# A nanobody against a Pseudomonas GapS6a family protein

A phenylalanine sits almost at the amino terminus of the target chain, on a short strand in an otherwise largely helical site. The target was a GapS6a family protein from Pseudomonas, possibly a single domain of it, and the binder was a 121-residue nanobody. Every structure and every effect on binding described here was calculated, and none was measured.

Target sequence: MDFITTGLIASSVYDILKAGLKVTSGELTKRLTRWLKEDVITQALVSEINTLGINDDMSEKAISERLKQSKNISDILDKINSSPAITQSKFNDITQNHSGNGDNIAGNIITINHK

Starting nanobody: QVQLQESGGGLVQPGGSLRLSCAASGRTEGAYSMSWFRQAPGKEREFVATASLTHDSTFYADSVQGRFTVSRDNAKNTVYLQMNSLKPEDTAVYYCAIRIEEGEYYGTSYWGQGTQVTVSS

In silico complex, binder last:
Amino acid sequence: MDFITTGLIASSVYDILKAGLKVTSGELTKRLTRWLKEDVITQALVSEINTLGINDDMSEKAISERLKQSKNISDILDKINSSPAITQSKFNDITQNHSGNGDNIAGNIITINHK
Amino acid sequence: QVQLQESGGGLVQPGGSLRLSCAASGRTEGAYSMSWFRQAPGKEREFVATASLTHDSTFYADSVQGRFTVSRDNAKNTVYLQMNSLKPEDTAVYYCAIRIEEGEYYGTSYWGQGTQVTVSS
């Protein structure tokens, strides 16, 4: 099972900022529903992201580098990646498309493993 | 491309100690953490401990905090799990995992075959 990286977080943060939005738990979670939900650990992740001085002038790669340098971000991601939903071996990709793919890679299948 | 080999499992009495080893071989560039998980019969695999390879951080499941210590030997790509004050509920197959970044957006976890730890009188 793939785990979430600073690159995926950076891509979502970049998109949120380019849309003129604030980086909130809700905005991050709706873009990364495979790994995140609106809970205390995601709130901690967002709080740490917002301490890093990230702004809408930064490239996605610059955002990713800023995230990688933070020990607190790395620790939070390690905790997220240790959850049962991410460590289950039956998921083989991040959702690319759910329209009729044969391995039941609809987003709801991932959500079911969380419950 | 990456192979993990756990060792050190066995039968031990409650209150005893064991030290597990996990050696990684093959292509380990991009590795950023090594972790221990365990699975008891009829239960889902659960997290035990992590050693960060990019920062000097360790963290543990609440059920093992203060009893288990994870450490690593950077020169040998090996992680250890020192298990003290063992309880019957620690009985499980213990798996080592290594997390490797493959490209900017994706990472892959590789798993060992597991080593059995049995705690019973």
């Amino acid at each position: 099972m793939d785990f979430i990286t600073t690159g995926l977080i950076a891509s979502s943060v970049y998109d949120i900022l380019k849309a003129g939005l604030k980086v909130t738990s809700g905005e991050l979670t709706k873009r990364l529903t495979r790994w995140l939900k609106e809970d205390v650990i995601t709130q901690a992740l967002v709080s740490e992201i917002n301490t890093l001085g990230i702004n809408d002038d930064m490239s996605e790669k610059a955002i990713s580098e800023r995230l990688k340098q933070s020990k607190n971000i790395s620790d939070i991601l390690d905790k997220i990646n240790s959850s049962p939903a991410i460590t289950q071996s039956k998921f083989n990709d991040i959702t690319q498309n759910h329209s009729g793919n044969g391995d039941n890679i609809a987003g709801n299948i991932i959500t079911i493993n969380h419950k | 491309q990456v192979q993990l080999q756990e060792s050190g499992g066995g039968l031990v009495q409650p209150g005893g100690s064991l030290r597990l080893s996990c050696a990684a071989s093959g292509r380990t560039e991009g590795a950023y953490s090594m972790s221990w998980f365990r699975q008891a019969p009829g239960k889902e695999r659960e997290f035990v401990a992590t050693a960060s390879l990019t920062h000097d951080s360790t963290f543990y499941a609440d059920s093992v905090q203060g009893r288990f210590t994870v450490s690593r030997d950077n020169a040998k790509n090996t992680v250890y799990l020192q298990m003290n004050s063992l309880k019957p509920e620690d009985t499980a197959v213990y798996y080592c995992a290594i997390r490797i970044e493959e490209g900017e957006y994706y990472g892959t976890s590789y798993w060992g075959q597991g080593t059995q730890v049995t705690v019973s009188s």

Residues are numbered sequentially along each chain, without an antibody numbering scheme, and belong to the nanobody unless labelled as the target's.

In the starting model, Tyr32 of CDR1 and Arg99 of CDR3 lay against that phenylalanine, target Phe3. Further along CDR3, Glu104 and Tyr105 made backbone hydrogen bonds to target Thr5. CDR2 followed the helical surface from target Lys71 to Lys79, while framework residues Phe37 and Phe47 covered target Ser82. Each design was built on, and compared with, the best one so far, called the incumbent.

## CDR1 and CDR2 at the helices, CDR3 at the strand

S52T, in CDR2, was predicted to weaken binding. Ser52 had only grazed target Asp78, and with threonine the complex could not be modelled reliably. The added methyl group may have crowded the loop, but the contacts offered no explanation. Ser52 stayed.

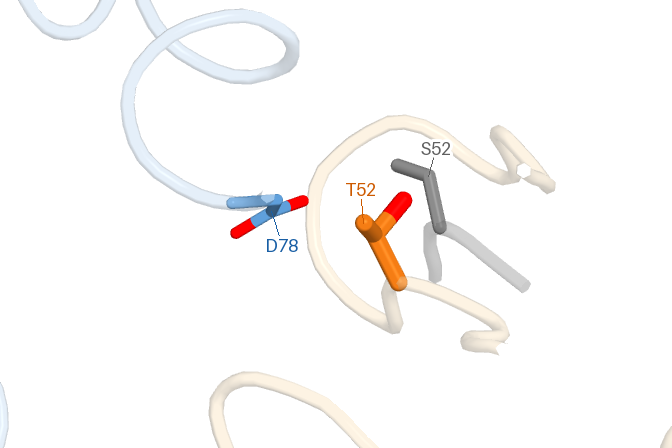
S52T beside target Asp78, with the old side chain in gray, the new one in orange and target residues in blue. Throughout, dashed lines are the polar contacts of just the one model drawn; the description keeps to bonds found in a majority of the models.

Predicted affinity increased with S33N/E104Y, which changed CDR1 and CDR3 together. Asn33 hydrogen-bonded to target Asp78, which the shorter serine had scarcely reached. Glu104 had held its negative charge close to target Glu60. Tyr104 instead hydrogen-bonded to that carboxylate and rested against target Gly7 and Ser64, keeping the backbone bond to target Thr5. The pose shifted, bringing Tyr106 onto target Leu8 and taking Tyr32 off target Phe3. Relief of charge repulsion plausibly helped, though neither edit was tested alone. This design became the incumbent.

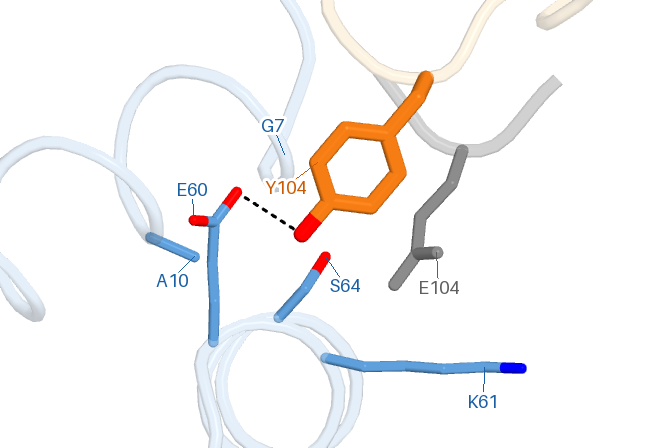
E104Y with target Gly7, Glu60, Lys61 and Ser64.

G107H, in CDR3, brought a large predicted loss. Gly107 had paired its backbone with that of target Phe3, and the histidine design had no dependable placement. Such a close approach probably left little room for a side chain, or required backbone angles that suit glycine. The edit was dropped.

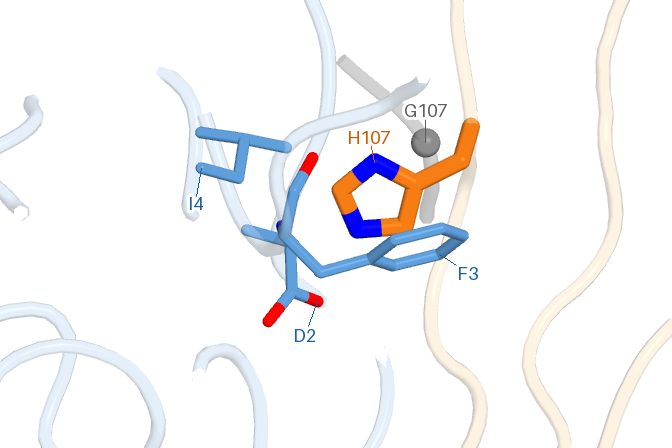
G107H overlaid on the earlier pose, with target Asp2, Phe3 and Ile4.

The CDR3 pair E101D/T108P was expected to reduce affinity sharply and was set aside. Glu101 had touched target Thr5 and formed a salt bridge with target Lys68, while Thr108 had brushed target Asp2 and Phe3. No trustworthy complex emerged. Aspartate has a shorter reach, and proline could have distorted the backbone next to Gly107, but the two effects could not be separated.

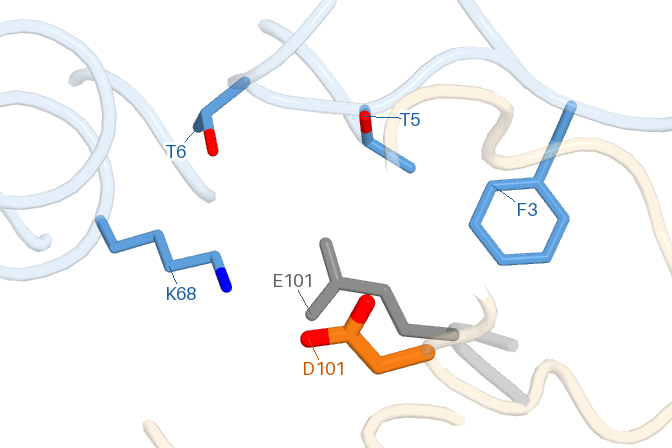
E101D overlaid on the earlier pose, with target Phe3, Thr5 and Lys68.

S57I/G107R, in CDR2 and CDR3, was predicted to bind much more weakly. Isoleucine removed the hydroxyl of Ser57, which had hydrogen-bonded to target Lys71 and Asp75, and arginine put a long side chain where Gly107 met the target strand. The binding geometry was left uncertain. The result agreed with G107H, although the isoleucine may also have contributed, and neither edit was kept.

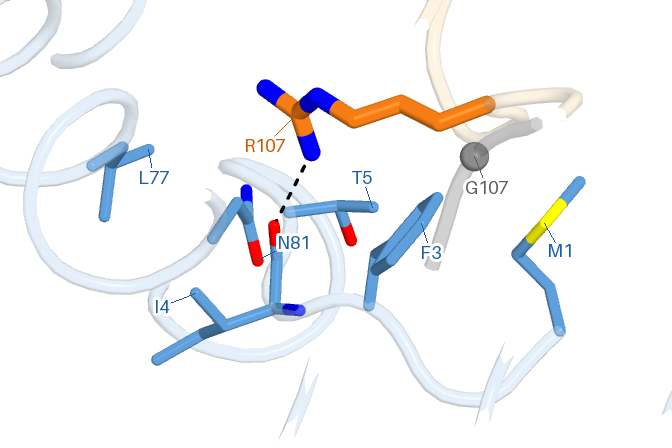
G107R among target Phe3, Ile4, Thr5 and Asn81.

## Charged residues of the site and the CDR3 loop

F59R, in CDR2, gave a large predicted gain. Phe59 had lain across target Asp78 and Lys79 with no means of pairing with either charge. Arginine kept that packing, formed a salt bridge with target Asp78, and hydrogen-bonded to its backbone and to target Ser82. Thr50 also gained a hydrogen bond to target Asp78, while His55 and Ser57 lost theirs to target Ser74 and Lys71, respectively. A long side chain with a positive tip apparently suited this surface well, and the design took over as incumbent.

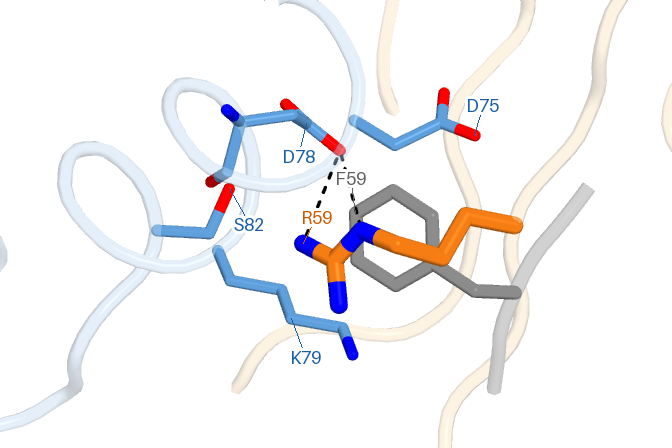
F59R with target Asp75, Asp78, Lys79 and Ser82.

S109E, in CDR3, was predicted to strengthen binding. Ser109 had hydrogen-bonded to target Asp2. In a shifted pose, glutamate reached target Lys90 to form a salt bridge and paired its backbone with target Met1. Tyr32 returned to target Phe3, although Arg59 lost its bond to target Ser82 and Arg99 came near the like charge of target Lys90. The new ion pair probably outweighed those costs. Glu109 was carried forward.

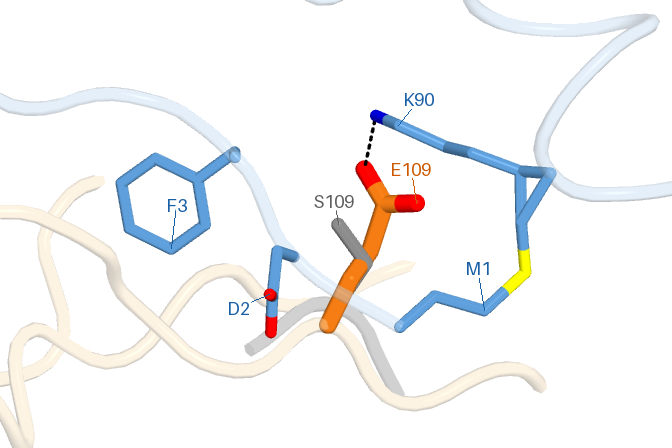
S109E with target Met1, Asp2, Phe3 and Lys90.

With T108R, next door in CDR3, predicted affinity decreased. Threonine had made only glancing contact with the target's first residues, and arginine did no more despite the nearby target Asp2. As the pose moved, Tyr104 settled against target Glu60, but Glu109 lost its backbone pairing with target Met1. The extra bulk seemed to disturb the loop without finding a partner, and Thr108 was retained.

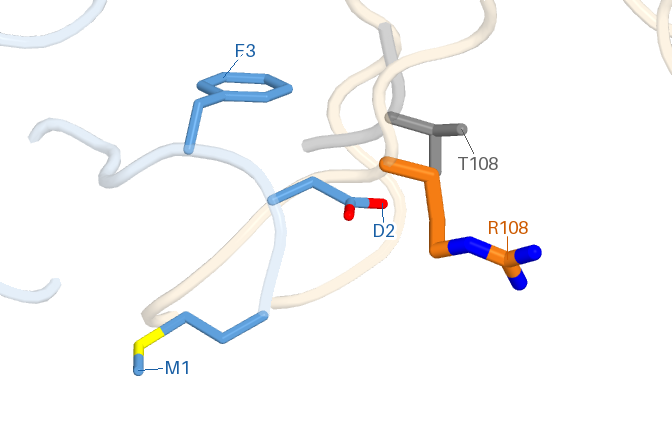
T108R near target Met1, Asp2 and Phe3.

N33S/E101P, which restored the original CDR1 serine and put a proline in CDR3, was expected to enhance affinity. Both positions gave up contacts: Ser33 could not keep the hydrogen bond to target Asp78, and Pro101 only skimmed target Phe3, whereas glutamate had rested on target Thr5. The gains lay elsewhere in a shifted pose. Tyr32 met target Thr5, Tyr106 met target Met1, and Gly107 added a backbone bond to target Asp2. Proline may have held the loop in a favorable shape, but its share was not isolated. This became the incumbent.

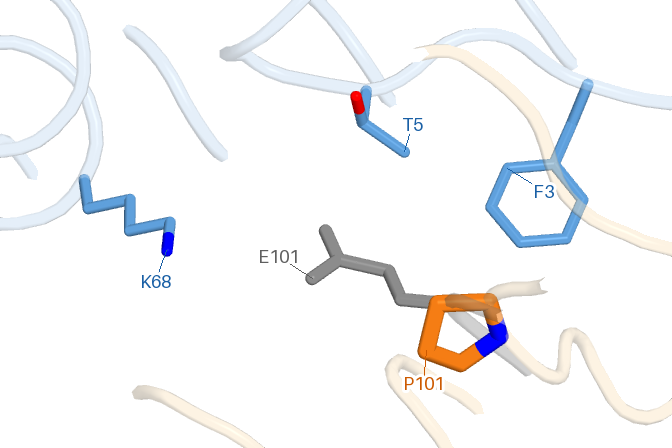
E101P with target Phe3, Thr5 and Lys68.

## Side chains along CDR3

Y104H was predicted to weaken binding greatly. In the incumbent, Tyr104 lay against target Gly7 and Ser64, hydrogen-bonding to the latter and, through its backbone, to target Thr5. Histidine held no consistent contact. The pose changed, and Tyr106 left target Trp35 while framework residues Glu44 and Arg45 left target Gln88 and Phe91. The smaller ring probably could not fill the tyrosine's place, and the edit was discarded.

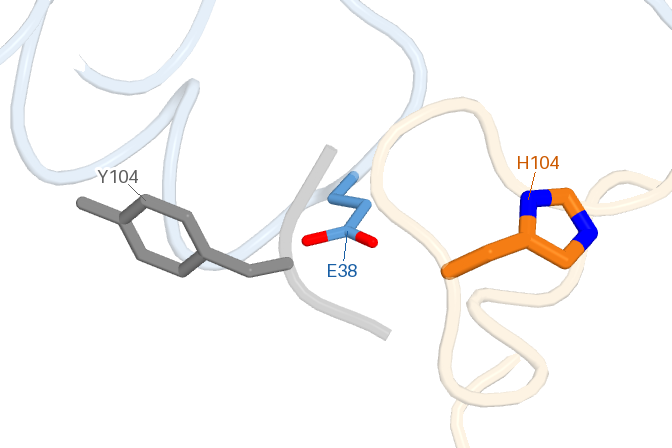
Y104H near target Glu38, with the old binder overlaid on the new pose.

Predicted affinity fell steeply with E109W. Glu109 had by then settled against target Asp2, with a backbone hydrogen bond to it, while keeping its salt bridge to target Lys90. The tryptophan design could not be placed with any certainty. A bulky, uncharged ring cannot supply that ion pair and may also have crowded the strand. Glutamate stayed.

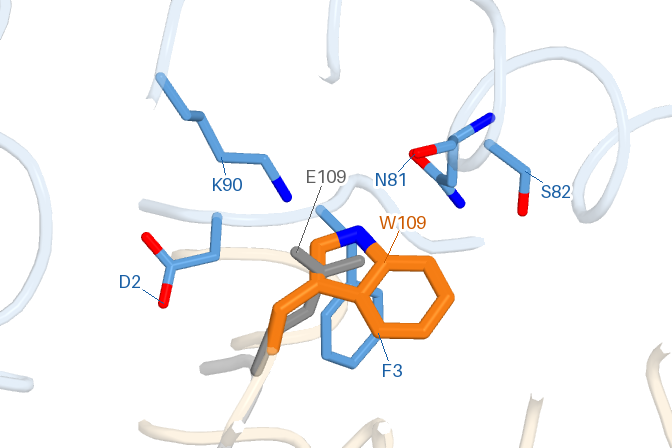
E109W overlaid on the earlier pose, with target Asp2, Phe3 and Lys90.

Y105F left predicted affinity essentially unchanged. Removing the hydroxyl cost the hydrogen bond to target Glu60. Although the pose shifted, phenylalanine kept the backbone bonds to target Thr5 and the packing against target Gly7 and Leu8, and it also touched target Ser11. The ring and backbone thus appeared to matter more than the hydroxyl. The incumbent kept Tyr105.

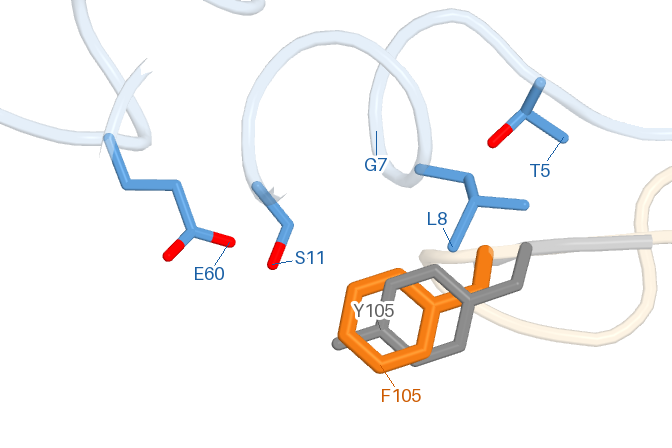
Y105F with target Thr5, Gly7, Leu8, Ser11 and Glu60.

T54S/Y104N, in CDR2 and CDR3, was predicted to bind far more weakly and was not adopted. Thr54 had been in only marginal contact with target Ser74, whereas Tyr104 had spanned target Gly7 and Ser64. Modelling gave no credible arrangement for the new complex. Shortening residue 104 was the likelier cause, given Y104H, but a role for the serine could not be excluded.

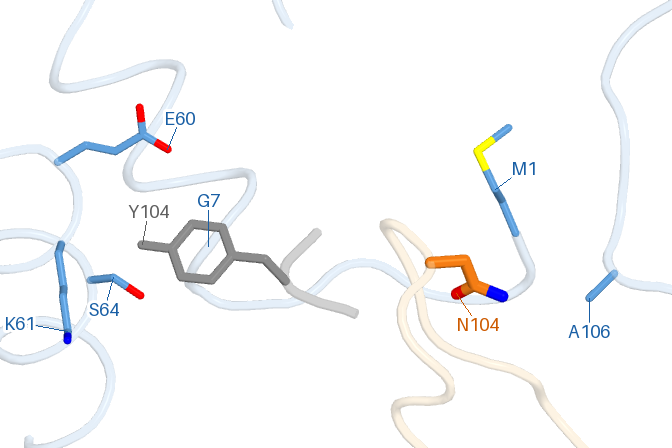
Y104N overlaid on the earlier pose, with target Gly7, Glu60, Lys61 and Ser64.

Y110S, at the end of CDR3, produced a predicted loss. Neither tyrosine nor serine touched the target consistently, so direct contacts did not explain it. The neighboring framework residue Trp111 did lose its contact with target Phe91, suggesting that the tyrosine had supported the base of the loop. Tyr110 remained.

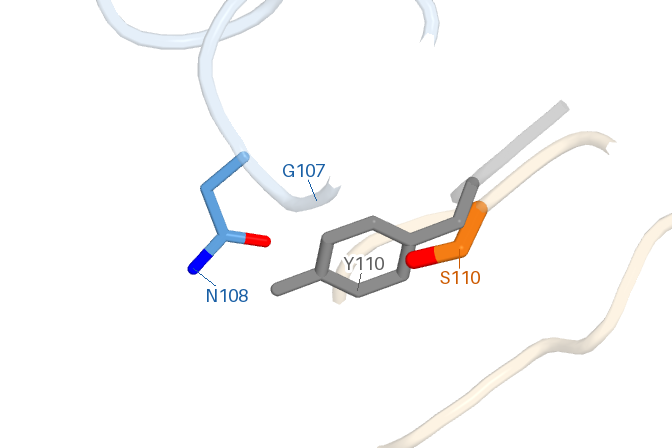
Y110S with target Gly107 and Asn108.

## The helical face and the strand edge

R59F/E109G, in CDR2 and CDR3, was expected to reduce affinity greatly. Phe59 still lay across target Asp78 and Lys79 but lacked the salt bridge, and Thr50 also let go of target Asp78. Gly109 merely brushed target Phe3, giving up the interactions with target Asp2 and Lys90. Losing ion pairs in separate parts of the interface probably explained the result, though this design could not apportion it. Both edits were rejected.

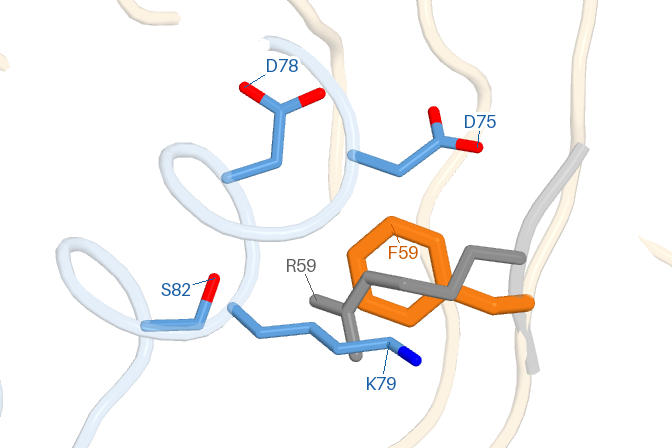
R59F with target Asp75, Asp78, Lys79 and Ser82.

A large predicted loss followed Y106W/G107L, in CDR3. Tyr106 had nestled among the hydrophobic target residues Met1, Ile4, Leu8 and Trp35, but in the altered pose tryptophan lay against target Asp2 instead. Leu107 touched target Phe3 and Thr5 without the glycine's backbone pairing, and Tyr32 lost contact with both. The added bulk seemed to disrupt the fit along the strand, with neither edit singled out. The incumbent stood.

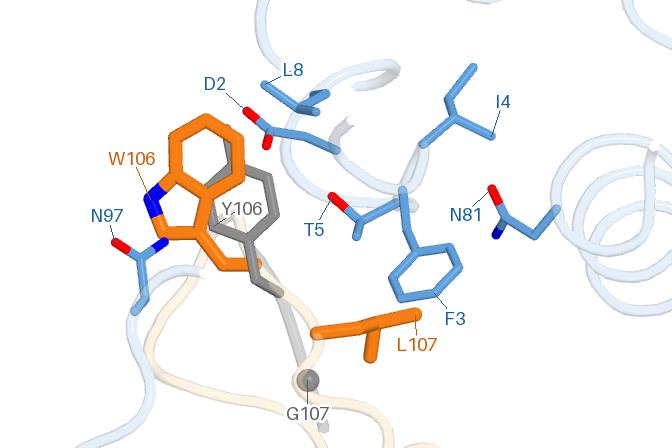
Y106W/G107L with target Asp2, Phe3, Ile4, Thr5 and Leu8.

R59F alone was predicted to bind much more weakly. The ring rested on target Asp75 and Asp78, without arginine's salt bridge or its hydrogen bond to the target backbone. Thr50 again lost target Asp78, and regained hydrogen bonds from His55 and Ser57 evidently did not compensate. This reversal mirrored F59R and supported the value of arginine in this CDR2 position, where it stayed.

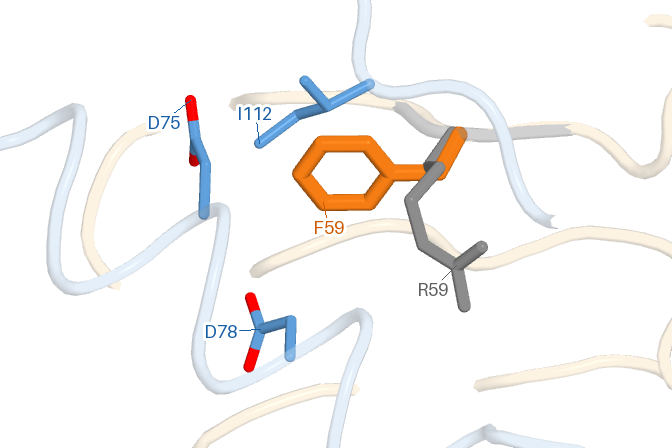
R59F with target Asp75 and Asp78, the old binder overlaid on the new pose.

For R99W/T108I, both in CDR3, predicted affinity decreased markedly. Arg99 had lain against target Phe3 and Asn81, formed a salt bridge with target Asp78, and hydrogen-bonded to target Ser82 and the backbone of target Asn81. Thr108 had hardly engaged the target. The new design had no well-defined binding mode. Loss of the arginine's network was the more obvious explanation, but it was not tested separately, and neither edit was kept.

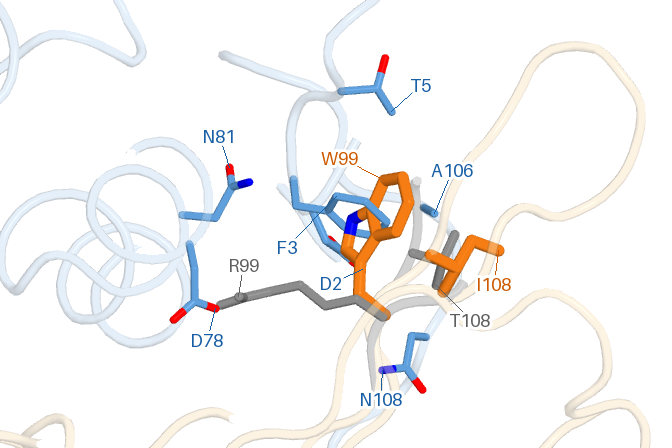
R99W/T108I overlaid on the earlier pose, with target Asp2, Phe3, Asp78 and Asn81.

## The complex as a whole

The best design was the incumbent established by N33S/E101P. It differed from the start by F59R/E101P/E104Y/S109E, was predicted to bind far more tightly, and had a confidently modelled interface.

Final nanobody: QVQLQESGGGLVQPGGSLRLSCAASGRTEGAYSMSWFRQAPGKEREFVATASLTHDSTRYADSVQGRFTVSRDNAKNTVYLQMNSLKPEDTAVYYCAIRIPEGYYYGTEYWGQGTQVTVSS

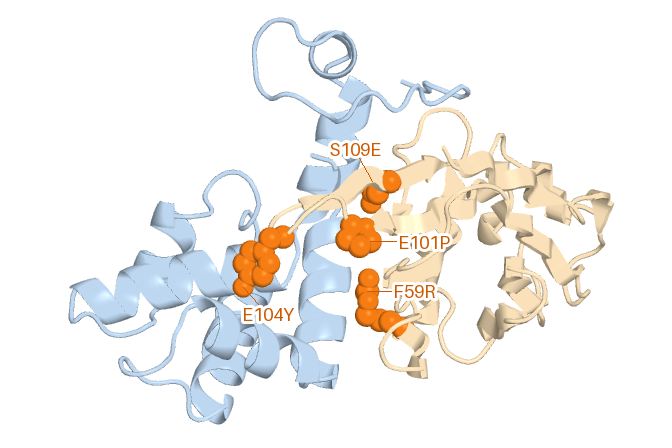
The whole final complex, with the target in pale blue, the nanobody in pale orange and side chains that differ from the start as orange spheres.

## What the target wants from a binder

The predictions favored charges matched to the target's own. Target Asp78 was best served by arginine at position 59, supported by Arg99 and the hydroxyl of Thr50. Target Lys90 favored glutamate at position 109.

Along the strand around target Phe3, they favored backbone pairing through Gly107, flanked by aromatic rings. Tyr104 suited target Gly7 and Ser64, either tyrosine or phenylalanine at 105 covered target Leu8, and Tyr106 fitted the hydrophobic patch that included target Trp35. Tyr32 lay over target Phe3, and framework residues Phe37, Phe47 and Trp111 extended the contact toward target Ser82, Thr87 and Phe91. Proline at 101 was compatible with this arrangement, although it was only tested alongside another edit.

Designs fared worse in the predictions when they added bulk at 107 or 108, replaced Tyr104 with a smaller polar residue, or traded a salt bridge for an aromatic ring. An acidic side chain facing target Glu60 also looked best avoided. Ser52 and Tyr110 were worth preserving too, even though they made little or no direct contact.